# Side-chain substitutions in a minibinder for a Fusobacterium glutaredoxin domain

The target is a glutaredoxin domain-containing protein from Fusobacterium.

Target sequence: MIKVYGKENCSKCTSLKGILTNRNIEFEYIEDVKTLMIVASKARIMSAPVIEYNDTVYSMEAFLKVI

Starting binder sequence: SDEEVFRIIKEIKKAVRSGDDERAKRLLKRLIAVLREIGKPNLSQRVRRAVFELIPEVLDFYEKNGKISEEIEDLLAELWVLIQ

Co-folded model of the target and the binder:
Amino acid sequence: MIKVYGKENCSKCTSLKGILTNRNIEFEYIEDVKTLMIVASKARIMSAPVIEYNDTVYSMEAFLKVI
Amino acid sequence: SDEEVFRIIKEIKKAVRSGDDERAKRLLKRLIAVLREIGKPNLSQRVRRAVFELIPEVLDFYEKNGKISEEIEDLLAELWVLIQ
């Protein structure tokens, strides 16, 4: 299960959703800034979006490399 | 100023470590106000990094020593957005 944590006014968040949709990859999108802050900070990622996949949290750039 | 940001961050850590949650809330609100006064495009990378590193330190402290209040979580999220 792919979980994408995003926020409003986030061009990378929109871009990632488009990429996953165009590749027919199933994902859950969670738009909640408090949850995003908690997940990102614990993973030491300073950016949005962050993606939880196979029990690992990725930046967008790192995530695109593993799919 | 950057110096005021760094001073407030030190005071936040002190308040959190001593369990003074009311002081921690006041200092977090003050930090937010100072960052908004500087303005997002004018924040130095040193300031952005210092605020980013503060957030997990506060979260980690409350995870080990109790439960974080919803207000403190909200203030941390506001800080996180301000430095994006």

Every structure and binding outcome here is computed rather than measured.

## 1. W80→G

The starting binder is our first baseline. Its W80, on helix 4, rests against target L36, M37, A40 and S47. With W80→G, affinity is estimated to be far lower than the baseline's. The variant cannot be placed reliably on the target, but glycine probably forfeits hydrophobic packing and may destabilize the helix.

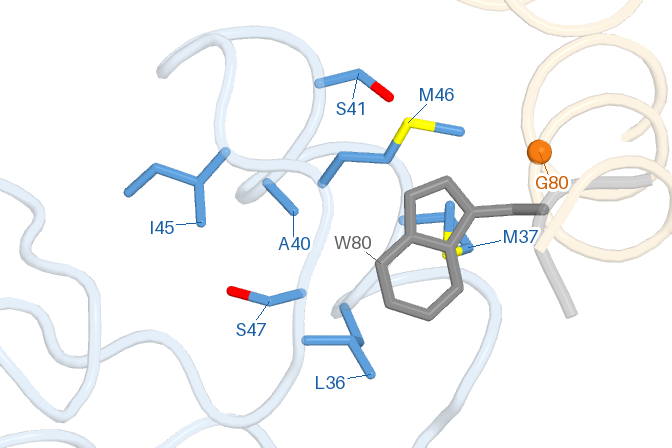
W80→G near target L36, M37, A40 and S47, with the old side chain gray, the new residue orange and target residues blue. Here and below, any dashes link polar atoms that lie close in one sampled model; some don't hold up in repeat predictions, and the text doesn't count them.

## 2. F52→I and D74→Y

On binder helix 3, F52 lies against target R44, I45 and M46, while D74 on helix 4 forms a salt bridge with target K34. Swapped into the baseline, F52→I and D74→Y are predicted to impair binding. Isoleucine reaches only target M46, and tyrosine makes no lasting contact. Either loss could be responsible.

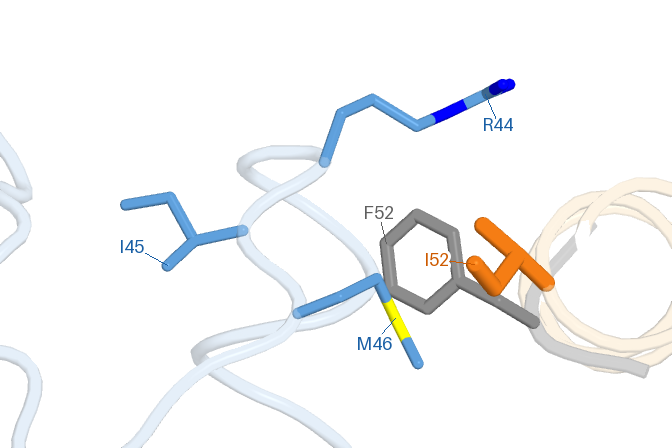
F52→I beside target R44, I45 and M46.

## 3. D60→A and W80→S

D60→A replaces a helix 3 carboxylate paired with target R44, and W80→S replaces the ring lying on target L36 and M37. The binder's modeled grip loosens. No reliable arrangement emerges, so suspicion of the missing ring rests on step 1.

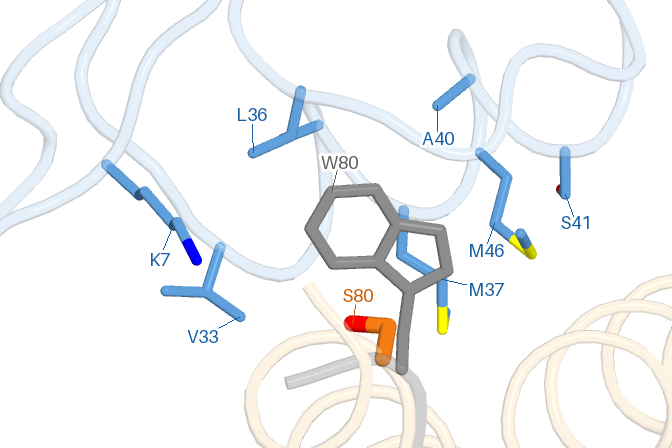
W80→S near target L36, M37 and A40.

## 4. F52→V and W80→I

F52→V and W80→I put branched aliphatic side chains in place of the binder rings that meet target M46 and M37, respectively. The computed effect is strongly unfavorable for binding. The complex is too uncertain to read contacts from, but hydrophobicity alone seems insufficient at one or both positions.

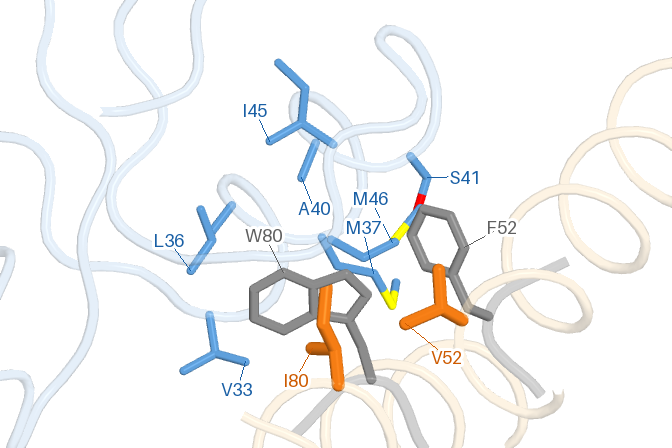
W80→I and F52→V near target L36, M37, I45 and M46.

## 5. E70→W

Binder E70, on helix 4, makes a salt bridge with target K34. The E70→W variant is expected to keep roughly the baseline's affinity. Tryptophan only grazes the lysine. The bridge may be dispensable because binder E73 and D74 also pair with that charge.

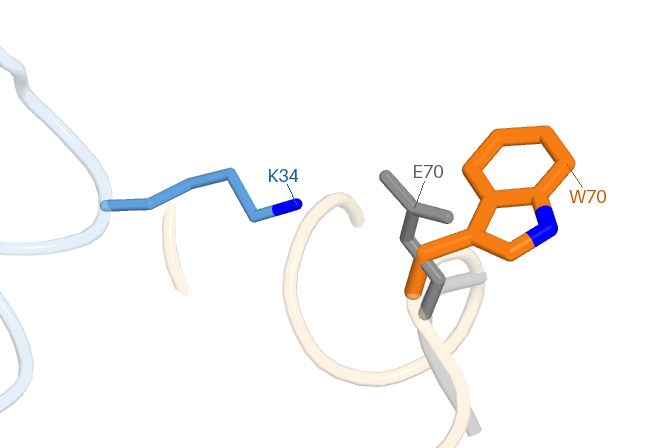
E70→W beside target K34.

## 6. A77→V

Binder A77, on helix 4, sits against target K34 and M37. The A77→V variant's estimated affinity is close to the baseline's. Valine also reaches target V33, and binder L59 meets target M37, but binder W80 leaves target S47. These shifts may cancel.

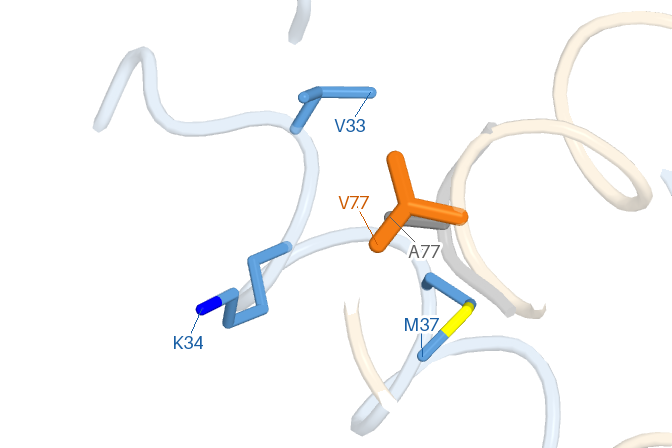
A77→V among target V33, K34 and M37.

## 7. D60→Q and L76→N

D60→Q neutralizes a partner of target R44, while L76→N puts a polar group where binder helix 4 touches target M37. Together they weaken predicted binding. Glutamine has no stable contact, and binder E73 loses its bridge to target K34. Asparagine stays on target M37, joined by binder L59, but an amide probably suits methionine poorly. The substitutions' effects cannot be separated.

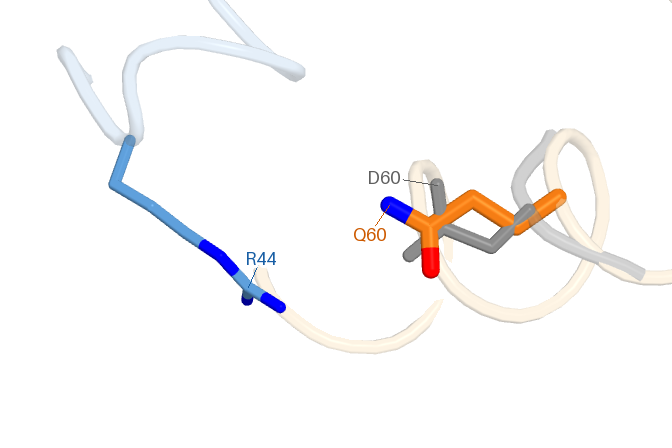
D60→Q beside target R44.

## 8. L59→Y and L76→V

Binder L59, on helix 3, skims target M37, I38 and S41, and binder L76 leans on that same methionine. With L59→Y and L76→V, the computed grip slackens. Tyrosine meets target I38 and valine keeps target M37, but binder P56 and D60 both lose target R44. The larger ring may shift helix 3, though the shorter valine could also contribute.

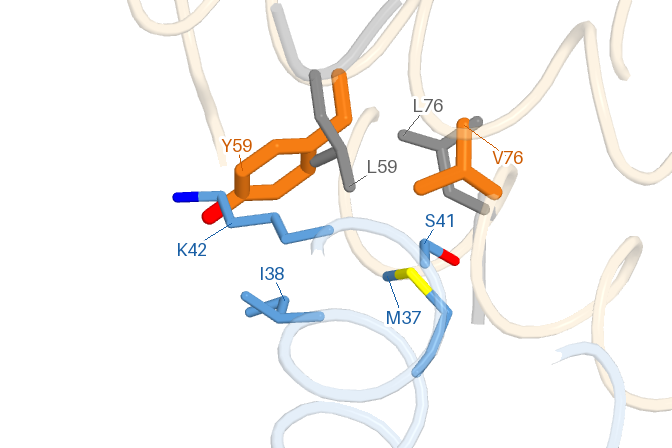
L59→Y and L76→V near target M37, I38, S41 and K42.

## 9. R48→K and P56→V

R48→K and P56→V both fall on binder helix 3, where the arginine brushes target M46 and the proline contacts target S41 and R44. The predicted effect is strongly favorable for binding, and this variant becomes the baseline.

Lysine remains peripheral, and valine keeps proline's partners. Binder L59 now packs against target M37, and the binder's terminal Q84 gains contact with target K7 and a hydrogen bond to the backbone of target A48. Binder D60 loses its bridge to target R44. Proline lacks the amide hydrogen a helix needs, so replacing it plausibly helps the binder seat itself, although neither substitution is tested alone.

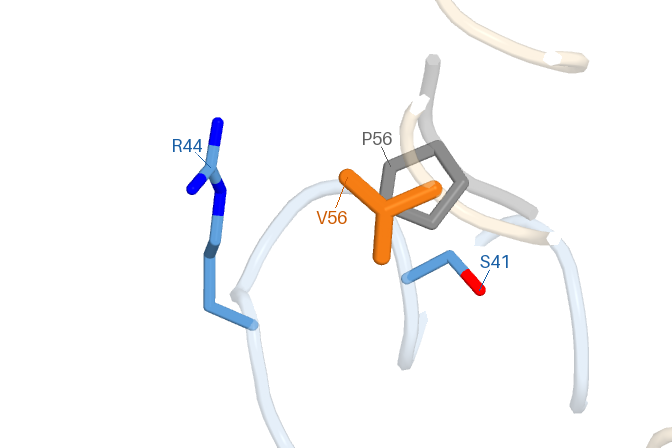
P56→V beside target S41 and R44.

## 10. F52→W and D74→Y

Binder F52 now touches target S41, R44, I45 and M46, and binder D74 still pairs with target K34. With F52→W and D74→Y, the variant is expected to lose affinity. Tryptophan gives up target S41, and tyrosine gives up the salt bridge. Step 2 also includes D74→Y, so the lost charge could underlie both results.

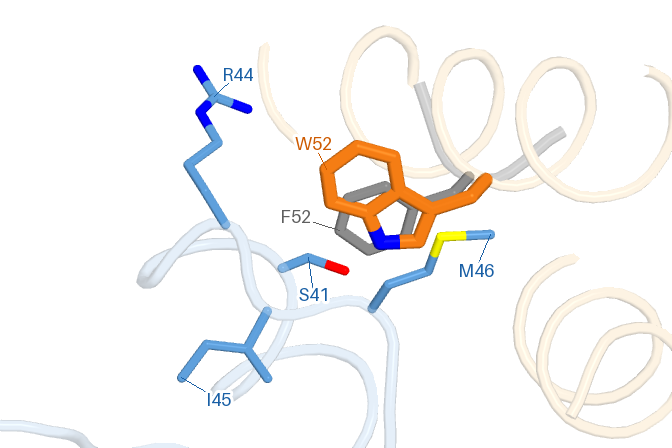
F52→W near target S41, R44, I45 and M46.

## 11. W80→F

In this baseline, binder W80 contacts target L36, M37, S47 and A48. The W80→F variant's affinity is estimated to be higher, and the substitution is carried forward. Phenylalanine leaves the target's loop residues and lies on its helix at L36, M37 and A40. Given the results with glycine, serine and isoleucine, the site seems to favor an aromatic ring, with the smaller one fitting better.

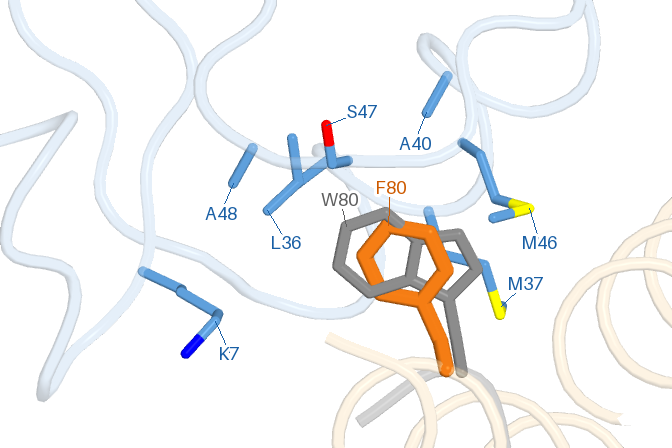
W80→F near target L36, M37, A40, S47 and A48.

## 12. E53→W and V56→Q

On binder helix 3, E53 bridges to target R44, and V56 lies against target S41 and R44. Introducing E53→W and V56→Q impairs modeled binding. Tryptophan finds no steady partner, while glutamine hydrogen-bonds to the backbone of target S41 but leaves target R44. Added packing elsewhere, on target M46 and K34, apparently fails to offset the contacts lost around the arginine.

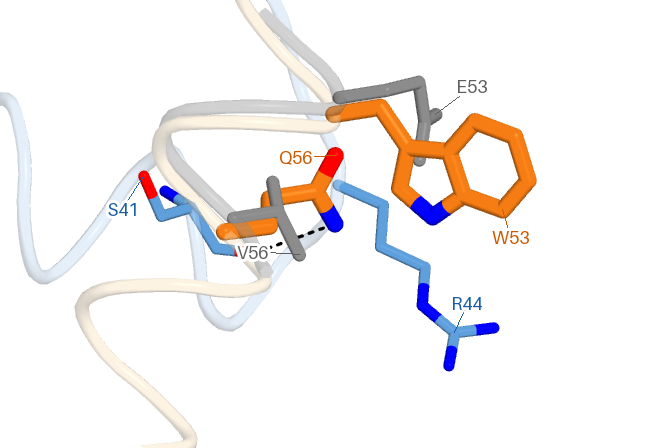
V56→Q and E53→W beside target S41 and R44.

## 13. F52→Y

F52→Y adds a hydroxyl to the binder ring nestled among target A40, S41, R44, I45 and M46. The predicted grip loosens. Tyrosine hydrogen-bonds to the backbone of target A40 and I45, but no longer packs against target A40 or S41. The new bonds may not repay the cost of desolvating the hydroxyl and disturbing the fit.

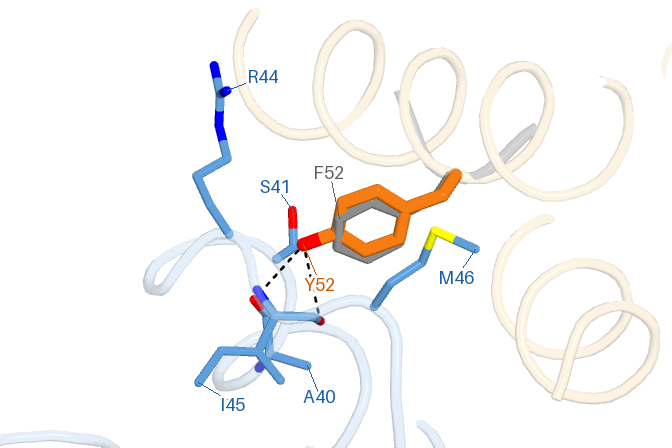
F52→Y among target A40, S41, R44, I45 and M46.

## 14. K10→E and E70→K

K10→E and E70→K reverse two binder charges, the first on helix 1 with no stable target contact, the second just within reach of target K34. The computed effect on binding is about neutral. Binder E10 stays out of contact, and K70 brings a like charge near target K34, perhaps tolerated because lysines can bend apart.

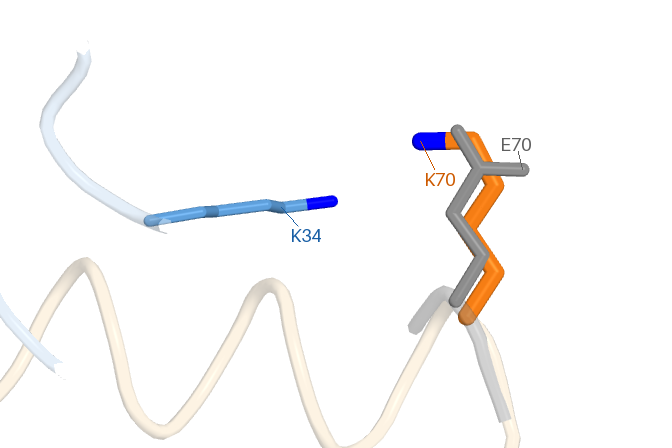
E70→K beside target K34.

## 15. F52→D

F52→D puts a short, charged side chain in place of the binder ring spanning target A40, S41, R44, I45 and M46. The variant is predicted to lose affinity. Aspartate touches only target M46. Neighboring contacts rearrange, and binder E53 loses its bridge to target R44. Despite that nearby positive charge, this position seems to need nonpolar bulk.

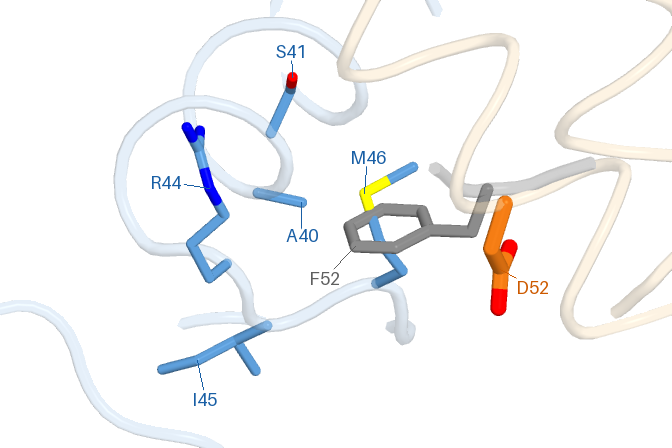
F52→D among target A40, S41, R44, I45 and M46.

## 16. E53→N and E70→K

E53→N removes the binder charge paired with target R44, and E70→K reverses the one bordering target K34. Estimated affinity stays near the baseline's. Asparagine makes no persistent contact, and the lysines again sit close together. The bridge from binder E53 thus looks dispensable, which points toward V56→Q or tryptophan's bulk as the cause in step 12.

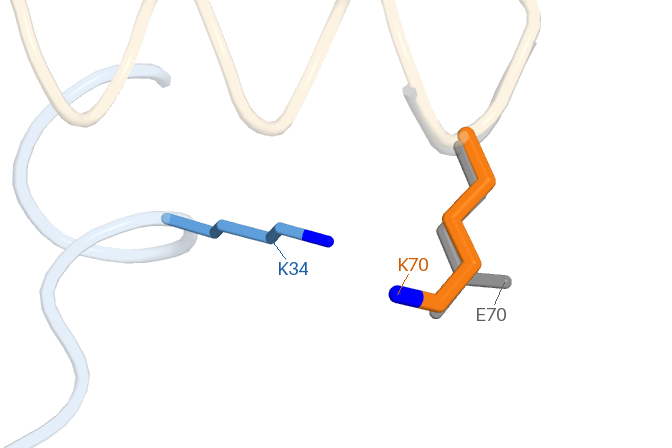
E70→K near target K34.

## 17. D2→E

Binder D2, on helix 1, has no regular partner on the target. Placed in the baseline, D2→E leaves predicted binding essentially unaltered. Glutamate has no partner either, and the packing shifts around target K34 and M46 have no evident link to it.

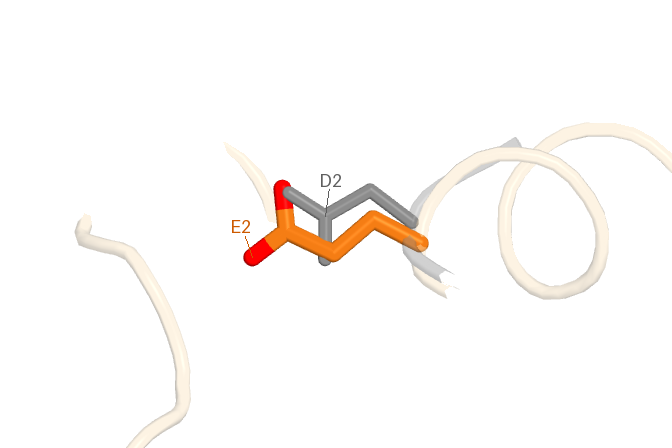
D2→E, with no target residue close enough to draw.

## 18. R49→K and A77→W

Binder R49, on helix 3, rests on target M46, and binder A77 on target M37. With R49→K and A77→W, the modeled grip loosens sharply. Lysine only grazes target M46, and tryptophan trades target M37 for V33 and K34. Binder K48 picks up target M46, but binder E73 loses target K34 and binder V56 loses target R44. Since valine is tolerated at 77, tryptophan may simply be too large, though R49→K could share the blame.

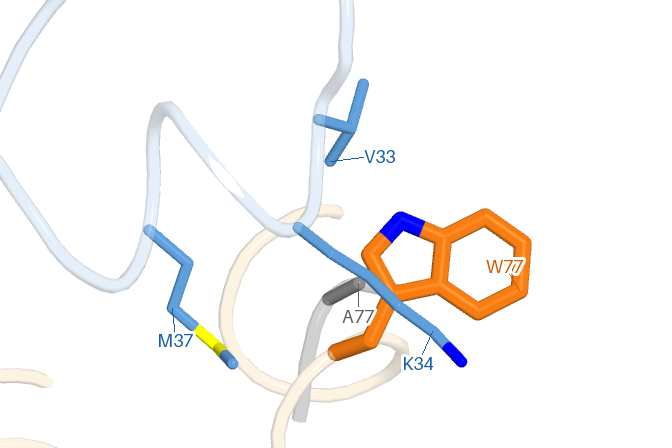
A77→W among target V33, K34 and M37.

## 19. E70→K

E70→K now appears alone, replacing the binder glutamate that lightly touches target K34. The variant is expected to retain about the baseline's affinity. Like charges again sit close without apparent cost, suggesting a position at the interface's forgiving edge.

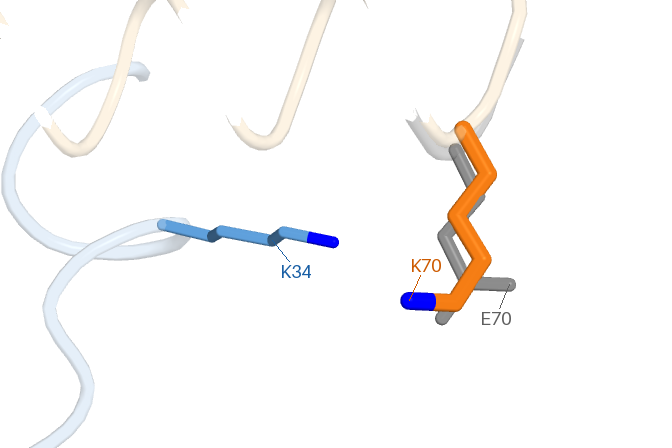
E70→K next to target K34.

## The best design and what the predictions favor

The best design carries R48→K, P56→V and W80→F. It is predicted to bind far better than the start, and its interface is modeled with confidence.

Final binder sequence: SDEEVFRIIKEIKKAVRSGDDERAKRLLKRLIAVLREIGKPNLSQRVKRAVFELIVEVLDFYEKNGKISEEIEDLLAELFVLIQ

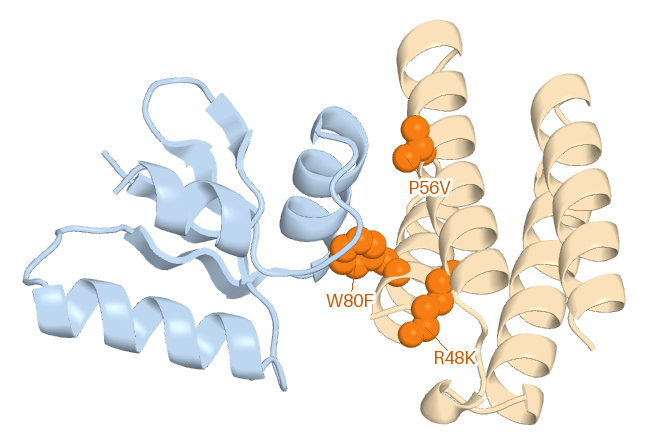
The final complex, with the target pale blue, the binder pale orange and side chains that differ from the start as orange spheres.

The predictions favor a binder whose helices 3 and 4 present two phenylalanines: F52 against target A40, S41 and the R44–M46 loop, and F80 against target L36, M37 and A40. Nonpolar binder residues I55, L59, L76 and A77 surround target M37, with alanine or valine acceptable at 77. Valine appears preferable to proline or glutamine at binder position 56, although that evidence comes from paired substitutions.

Around this core, binder E73 and D74 pair with target K34, binder E63 pairs with target K42, and binder Q84 hydrogen-bonds to the target's backbone. Their individual worth is untested, while the charges at binder positions 53 and 70 seem optional. The predictions argue against replacing binder F52 or removing the ring at 80 and, less certainly, against shortening L76, losing the acid at 74 or crowding position 77.